Mutations in a minibinder against a papain-family peptidase domain

The binder covered a patch of the target formed by a short helical stretch, the loops around it and one strand residue. The patch offered a proline and several aromatic rings, along with charged side chains and exposed backbone. The target was a peptidase C1A papain C-terminal domain-containing protein, and the binder was a 63-residue, three-helix design.

Target sequence: MANGGLEATATYGAYRNAPDYCHFNAENAIGAMTGFVNVTSVAALNDALATVGPLSVSIDATRPSFYFYQGGYYDDVGCKSDPDSLDHSVLAVGVTTHNGQKYTLVKNSWSTHWGEDGYVKISQKDNLCGVATAATYPVLVK

Starting binder sequence: SLEELERELAEIKRNSPDDPRAIWAILAEYLRELAKEDPEGYREALAGFRRNYRAVFGEDFQN

Backbone model:
């Protein structure tokens, strides 16, 4: 089963288009007001990743399986999605598909030695780990 | 039990993650219980635990 090429293509395409806008916005925002757009569903998260760029998300990172994660497709059904269970802020950077199931590509802040060079693929089934519960991206106001 | 250790970890994370050694001690207990219930899953989890423990503490985990 050869999933790597398809996943990399989908992830890279969306990510490459977004960073140019984020880079320009960061430089312009030094003296400007910054607002935020809330994203509150998996479908809206996927649309924003494709059209805007990376999003700030909060997740449930309390599962032992998350601490032990070395790579692959993370789908611990015990990972909670309610707002009170989210304990860790990270960056959603892409979406990939494996065997018909969508996964959010997330950059974790724990070290490049954790996961897949510091990244994890979290299943989107039932909004696992709450990736779409409190997602936001910045915009310049005015 | 595994479920009890999962709850304990979540409580420590919620209350204060000021001492990573407490978190890693619970994870070590979780691994010992996992070895009894799922030896194949244990080997995979142990590899991740050892890698991440070394990253946090600068030394290899010893039982």
């Amino acid at each position: 089963m050869a999933n790597g090429g398809l996943e990399a293509t989908a992830t890279y395409g969306a990510y490459r288009n977004a960073p140019d806008y984020c880079h320009f916005n960061a430089e312009n925002a030094i003296g400007a007001m910054t607002g935020f757009v809330n994203v509150t569903s998996v479908a809206a998260l996927n649309d924003a990743l494709a059209t805007v760029g990376p999003l700030s998300v909060s997740i449930d990172a309390t599962r032992p399986s998350f601490y032990f994660y070395q790579g692959g497709y993370y789908d611990d059904v015990g990972c909670k999605s309610d707002p009170d269970s989210l304990d860790h802020s990270v960056l959603a950077v892409g979406v990939t598909t494996h065997n018909g199931q969508k996964y959010t590509l997330v950059k974790n802040s724990w070290s490049t030695h954790w996961g897949e060079d510091g990244y994890v693929k979290i299943s989107q089934k039932d909004n696992l780990c709450g990736v779409a519960t409190a997602a936001t991206y910045p915009v310049l106001v005015k | 039990s595994l479920e009890e250790l999962e709850r304990e970890l979540a409580e420590i994370k919620r209350n204060s993650p000021d001492d990573p050694r407490a978190i890693w001690a619970i994870l070590a207990e979780y691994l010992r219980e996992l070895a009894k219930e799922d030896p194949e899953g244990y080997r995979e989890a142990l590899a991740g635990f050892r890698r991440n423990y070394r990253a946090v503490f600068g030394e290899d985990f010893q039982n």

All structures and outcomes described here were computed, and none was measured. Each step mutated the baseline, meaning the best design up to that point, and was compared with it.

Step 1. Binder leucine 27, in helix 2, was changed to tryptophan. The leucine had rested against target Pro64, Tyr67 and Phe68. Compared with the baseline, the mutation was predicted to leave a far poorer binder, and it was discarded. The variant could not be placed reliably on the target. A bulky indole probably did not fit the space that leucine had filled between these rings.

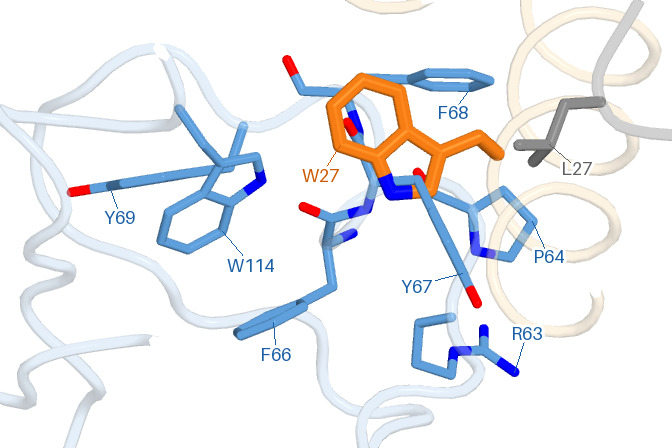
Leucine 27 (gray) to tryptophan (orange), with the variant laid onto the earlier pose and target residues including Pro64, Tyr67 and Phe68 in blue. In every panel, a dashed line is a polar contact in that particular model; a bond that most other predictions lack is treated as absent in the text.

Step 2. Binder lysine 13, in helix 1, was changed to leucine, and tyrosine 30, in helix 2, to tryptophan. The lysine had lain against target Thr62 and Tyr67, hydrogen bonding to Tyr67 and forming a salt bridge with Asp87. The tyrosine had contacted target Pro64 and Phe68. Together the mutations weakened predicted binding, and neither was kept. No dependable model of the complex emerged. Leucine cannot make the lysine's polar bonds, and tryptophan needs more room than tyrosine, so either could have been responsible.

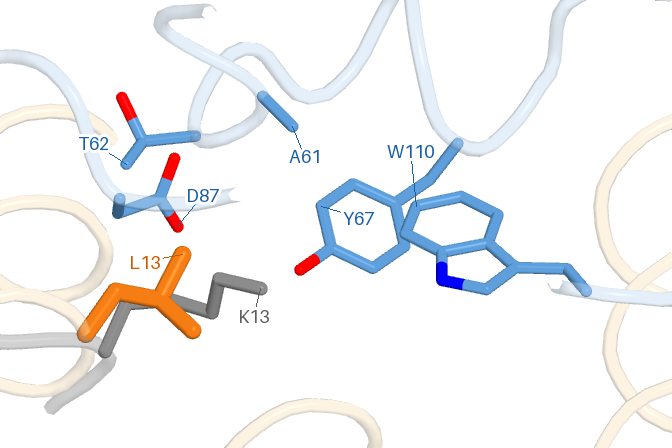
Lysine 13 to leucine, shown with target Ala61, Thr62, Tyr67, Asp87 and Trp110.

Step 3. Binder alanine 10, in helix 1, was changed to valine, and arginine 51, in helix 3, to lysine. The alanine had touched target Thr62, while the arginine had lain against target Gln70 and hydrogen bonded to the backbone of His113 and Gly115. The pair improved predicted affinity, and both mutations entered the baseline. Val10 still met Thr62, and Lys51 bonded to the backbone of Gln70 and Gly115. Binder Lys13 also gained a hydrogen bond to the backbone of target Ala61. Valine may have covered Thr62 more fully, although this step could not separate the two mutations.

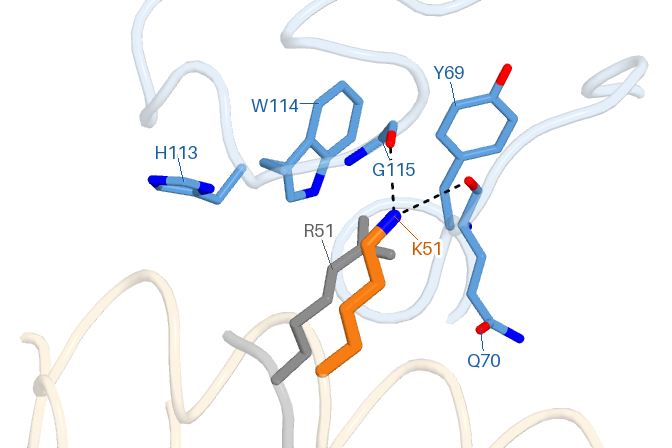
Arginine 51 to lysine, shown with target residues including Gln70, His113 and Gly115.

Step 4. Binder alanine 45, in helix 3, was changed to proline. Its methyl group had sat against target Phe68. Introducing proline brought a steep decline in predicted binding, and the alanine was retained. The variant's position on the target was uncertain. Proline lacks the amide hydrogen that helical bonding requires, and it probably distorted helix 3 where it passed close to Phe68.

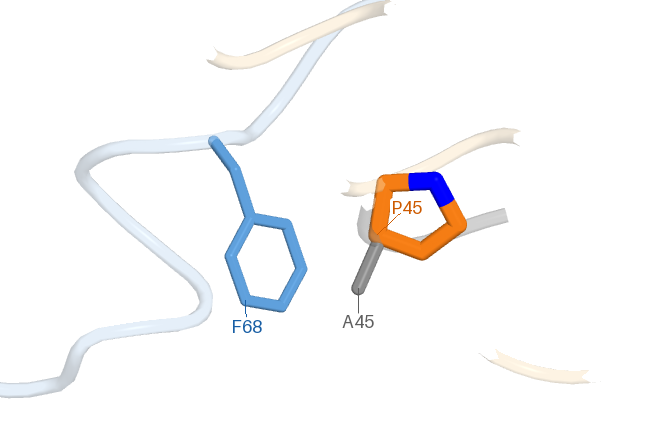
Alanine 45 to proline, shown with target Phe68.

Step 5. Binder proline 20, near the start of helix 2, was changed to lysine. The proline had made no stable contact with the target. Predicted engagement of the target intensified, and the variant became the baseline. Lys20 made no stable contact either, so the contacts did not explain the gain. An indirect effect on the helix or on the binder's surface charge was possible.

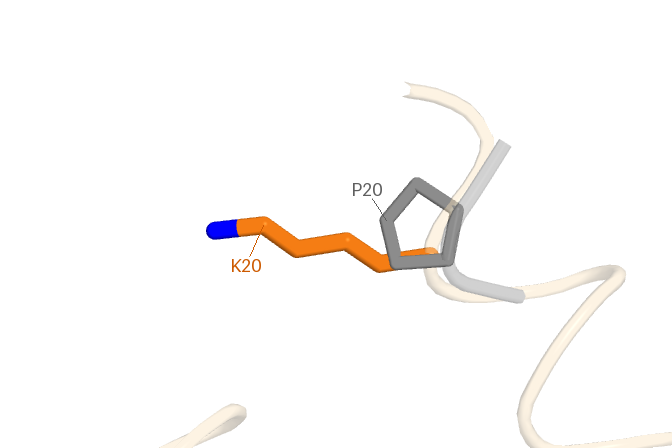
Proline 20 to lysine, with no target residue close enough to be drawn.

Step 6. Binder leucine 31, in helix 2, was changed to glutamate. The leucine had touched target Phe68. The result was predicted to be a much poorer binder than the baseline and was set aside. Glu31 had no lasting contact with the target. A carboxylate is costly to bury among nonpolar groups, and it may have unsettled both the edge of the interface and the binder's own packing.

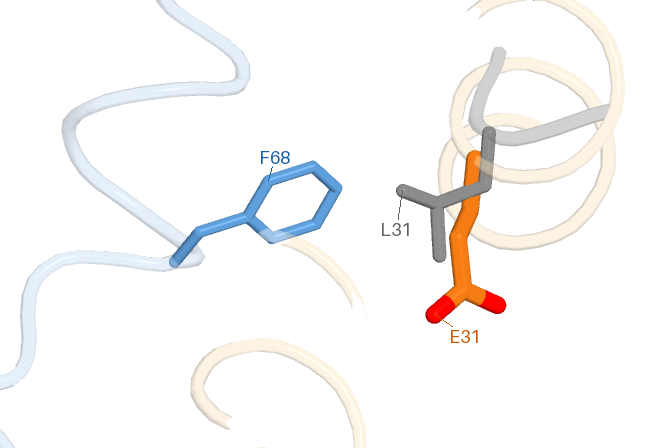
Leucine 31 to glutamate, shown with target Phe68.

Step 7. Binder valine 10 was changed to tyrosine, and tyrosine 30 to aspartate. The valine had contacted target Thr62, and the tyrosine had covered Pro64 and Phe68. These mutations sharply weakened predicted binding, and both were dropped. No reliable binding arrangement was found. Aspartate would have put a short, charged group against a nonpolar surface, and a tyrosine at position 10 may have crowded Thr62. Their separate effects remained unknown.

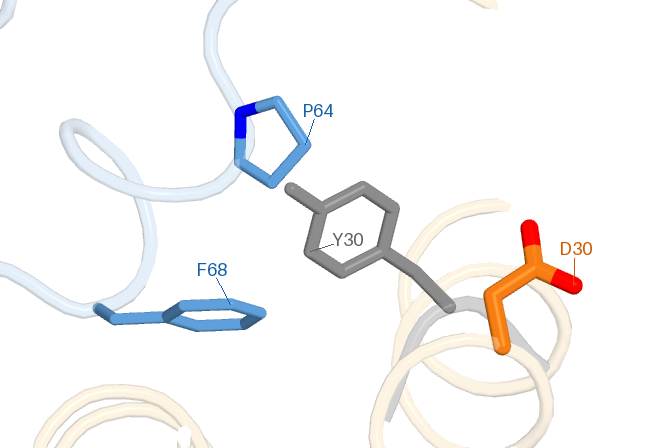
Tyrosine 30 to aspartate, with the variant laid onto the earlier pose beside target Pro64 and Phe68.

Step 8. Binder tyrosine 30 was changed to tryptophan, and phenylalanine 49, in helix 3, to glutamate. Both original rings had contacted target Phe68, and Tyr30 had also met Pro64. Predicted affinity fell greatly, leaving the baseline in place. The model gave no trustworthy placement for this variant. Enlarging one ring and replacing the other with a charge plausibly disrupted the enclosure of Phe68, but the step did not show which mattered more.

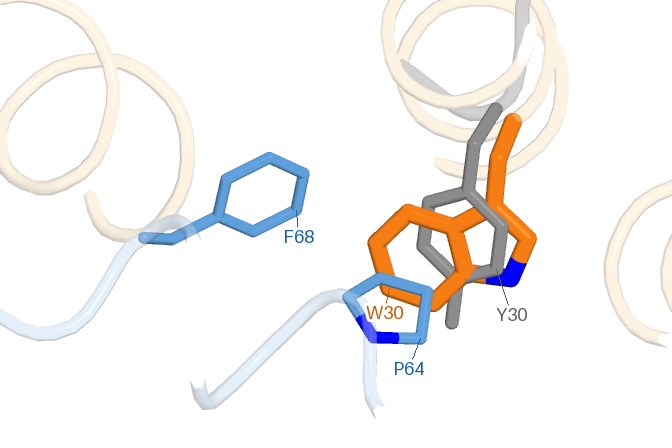
Tyrosine 30 to tryptophan, with the variant laid onto the earlier pose beside target Pro64 and Phe68.

Step 9. Binder asparagine 52, in helix 3, was changed to threonine. The asparagine had hydrogen bonded to the backbone of target Tyr67 and Tyr69 and lain against Trp114. Introducing threonine produced a large decline in computed binding, and it was not adopted. Thr52 kept the bond to Tyr67 and touched Trp110 as well as Trp114, but the bond to Tyr69 was lost. A shorter, branched side chain apparently could not bridge the backbone groups that the asparagine amide had reached.

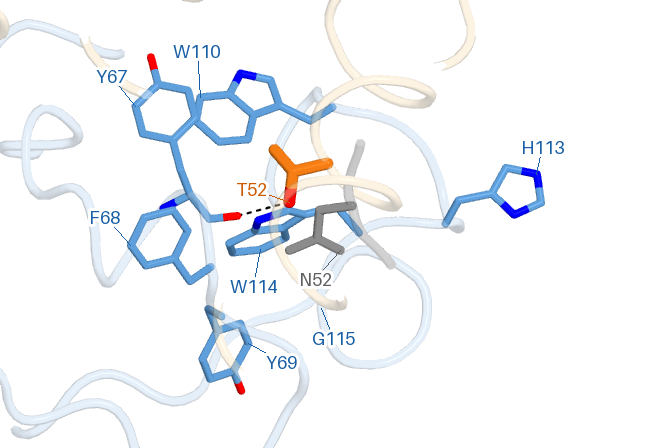
Asparagine 52 to threonine, shown with target residues including Tyr67, Tyr69, Trp110 and Trp114.

Step 10. Binder tyrosine 30, the neighbor of target Pro64 and Phe68, was changed to histidine. Modelled engagement of the target waned markedly, and the tyrosine stayed. The variant could not be positioned with any certainty. Because this mutation was made alone, it showed that position 30 was sensitive in its own right. The smaller, more polar imidazole probably covered the two target rings less well.

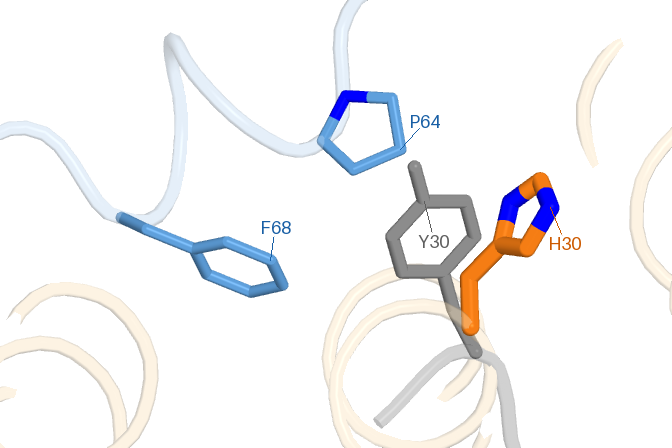
Tyrosine 30 to histidine, with the variant laid onto the earlier pose beside target Pro64 and Phe68.

Step 11. Binder leucine 9, in helix 1, was changed to alanine. The leucine had contacted target Thr62, Pro64 and Tyr67. The mutation was predicted to yield a far poorer binder and was rejected. Ala9 no longer held contact with the target, and binder Lys13 lost its hydrogen bonds to Tyr67 and the Ala61 backbone. Binder Arg14 newly touched target Ser85 and bonded to its backbone. This pattern suggested that helix 1 had shifted once its hydrophobic anchor was removed.

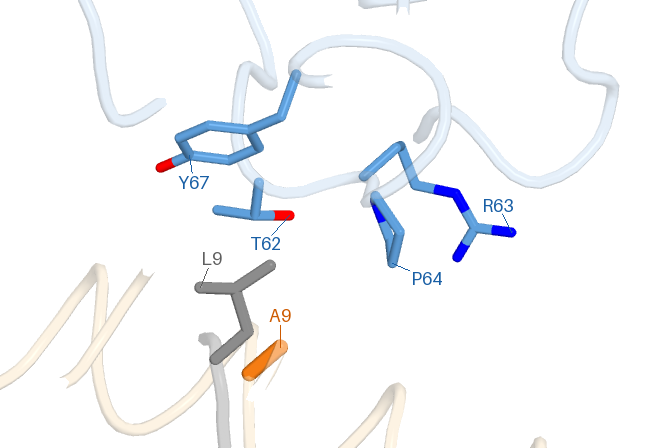
Leucine 9 to alanine, shown with target Thr62, Arg63, Pro64 and Tyr67.

Step 12. Binder phenylalanine 49, which had rested against target Phe68, was changed to glutamate, this time alone. The mutation greatly weakened predicted binding, and the baseline stood. Glu49 still touched Phe68, but binder Trp24 lost contact with target Tyr67, and Lys13 lost its bond to the Ala61 backbone. A charged group was presumably a poor substitute for ring-to-ring packing. This mutation could have accounted for the decline in step 8 without help from the tryptophan.

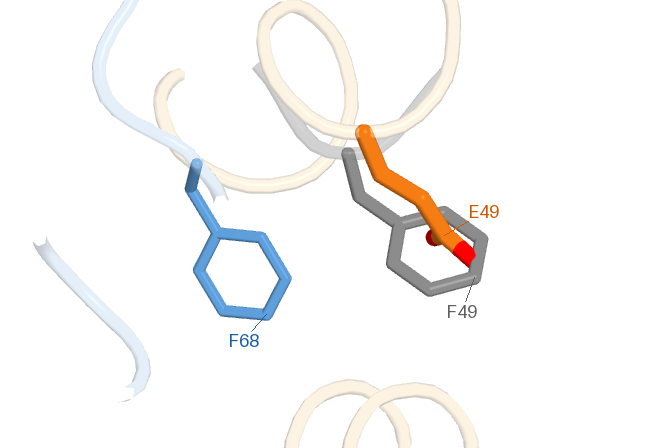
Phenylalanine 49 to glutamate, shown with target Phe68.

Step 13. Binder lysine 51 was changed back to arginine. The lysine had lain against target Gln70 and hydrogen bonded to the backbone of Gln70 and Gly115. The reversal left predicted affinity about as it was, and lysine was retained. Arg51 bonded to the backbone of Gln70, His113 and Gly115. Either long, positively charged donor seemed to suit these loops, which suggested that valine 10 had supplied the gain in step 3.

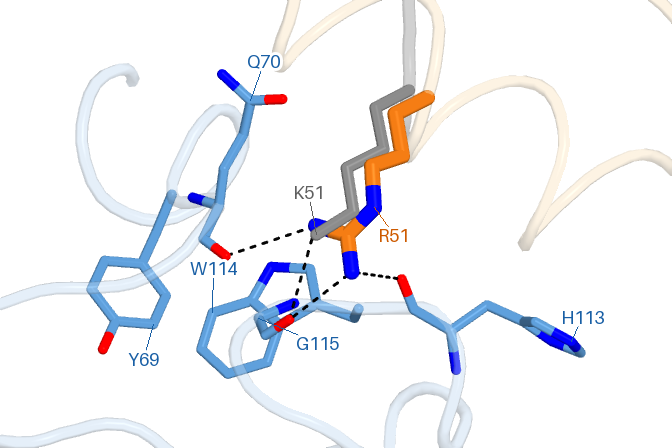
Lysine 51 to arginine, shown with target residues including Gln70, His113 and Gly115.

Step 14. Binder leucine 31, beside target Phe68, was changed to tryptophan. Its introduction led to a large decline in predicted binding, so it was not carried forward. Despite its size, Trp31 only grazed Phe68. Taken with the glutamate result, this implied that hydrophobicity was not sufficient and that the side chain also had to fit the available space.

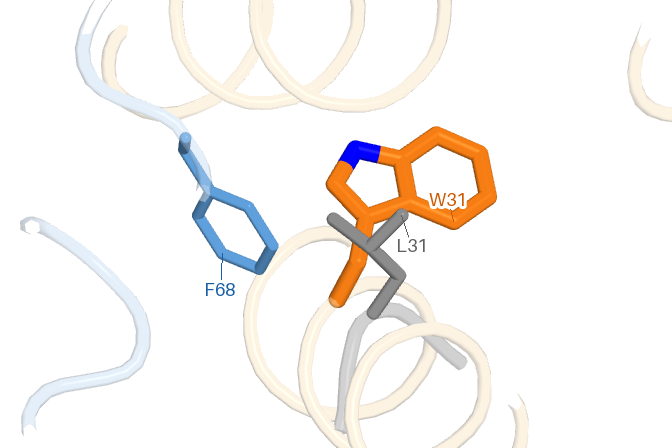
Leucine 31 to tryptophan, shown with target Phe68.

Step 15. Binder valine 10 was changed to methionine, and phenylalanine 49 to tryptophan. They had contacted target Thr62 and Phe68, respectively. Predicted engagement of the target waned, and neither mutation was kept. Both new residues retained those partners, while binder Lys51 exchanged its backbone bond to target Gln70 for one to His113. The larger side chains may have fitted less well, but the contacts offered no clear cause and did not single out either mutation.

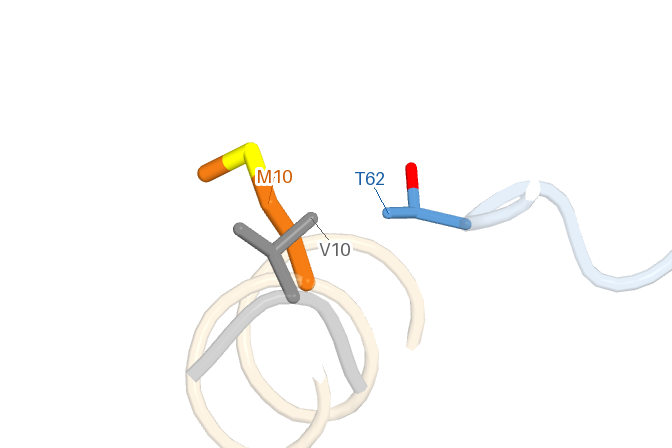
Valine 10 to methionine, shown with target Thr62.

Step 16. Binder phenylalanine 57, in helix 3, was changed to leucine. The phenylalanine had formed no persistent contact with the target. The variant was predicted to be a better binder and replaced the baseline. Leu57 also stayed clear of the target. However, binder Asn52 gained a hydrogen bond to the backbone of target Gly115, and Leu31 lost its contact with Phe68. The smaller side chain may have let helix 3 settle more favorably against the target's loops.

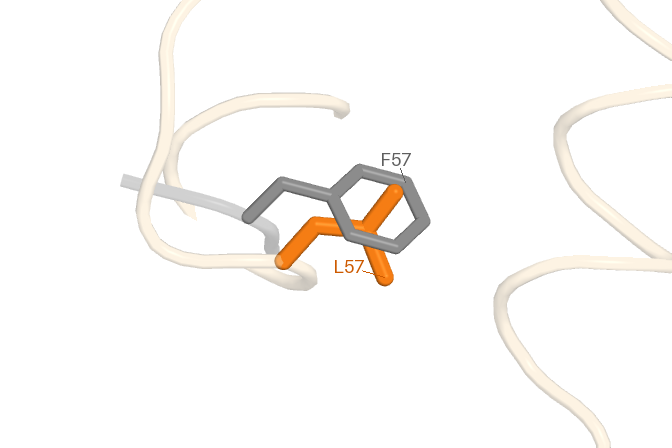
Phenylalanine 57 to leucine, with no target residue close enough to be drawn.

Step 17. Binder leucine 31, which no longer contacted the target consistently, was changed to glutamine. The mutation weakened predicted binding, and leucine was retained. Gln31 only brushed target Phe68. As a charged, a bulky and now a neutral polar replacement had all fared worse, leucine probably served in part to support the binder's own helix packing.

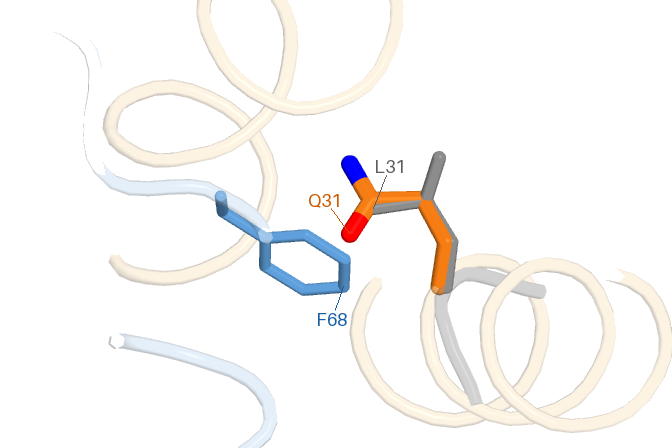
Leucine 31 to glutamine, shown with target Phe68.

The best design overall came from step 16 and carried alanine 10 to valine, proline 20 to lysine, arginine 51 to lysine and phenylalanine 57 to leucine. It was predicted to bind far better than the starting design, and its interface was modelled with confidence.

Final binder sequence: SLEELERELVEIKRNSPDDKRAIWAILAEYLRELAKEDPEGYREALAGFRKNYRAVLGEDFQN

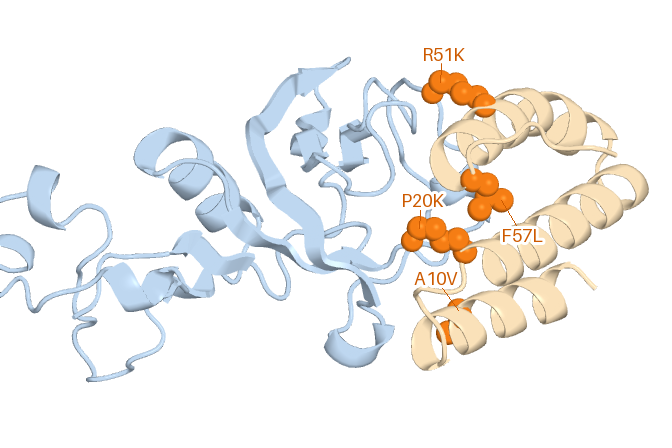
The final complex, with the target in pale blue, the binder in pale orange and the side chains that differ from the start as orange spheres.

The predictions favored a closely fitted nonpolar surface over target Pro64, Tyr67 and Phe68. Binder Leu9, Leu27, Tyr30, Ala45 and Phe49 carried this surface, with Ile23 and Trp24 also meeting Tyr67. The preferred side chains were leucine at positions 9 and 27 and at the supporting position 31, tyrosine at 30, alanine at 45 and phenylalanine at 49. Valine appeared to suit position 10, against target Thr62.

Around this center, the predictions favored polar groups that reached the target's backbone, namely asparagine at 52 for Tyr67, Tyr69 and Gly115, and lysine or arginine at 51. Binder Glu6 and Lys13 formed salt bridges with target Arg63 and Asp87, though neither was tested alone. Lysine at 20 and leucine at 57 helped predicted binding without stable contacts of their own. The changes to avoid were charged or more polar side chains around Phe68, tryptophan at 27 or 31, truncation of Leu9, threonine at 52 and proline at 45 in helix 3.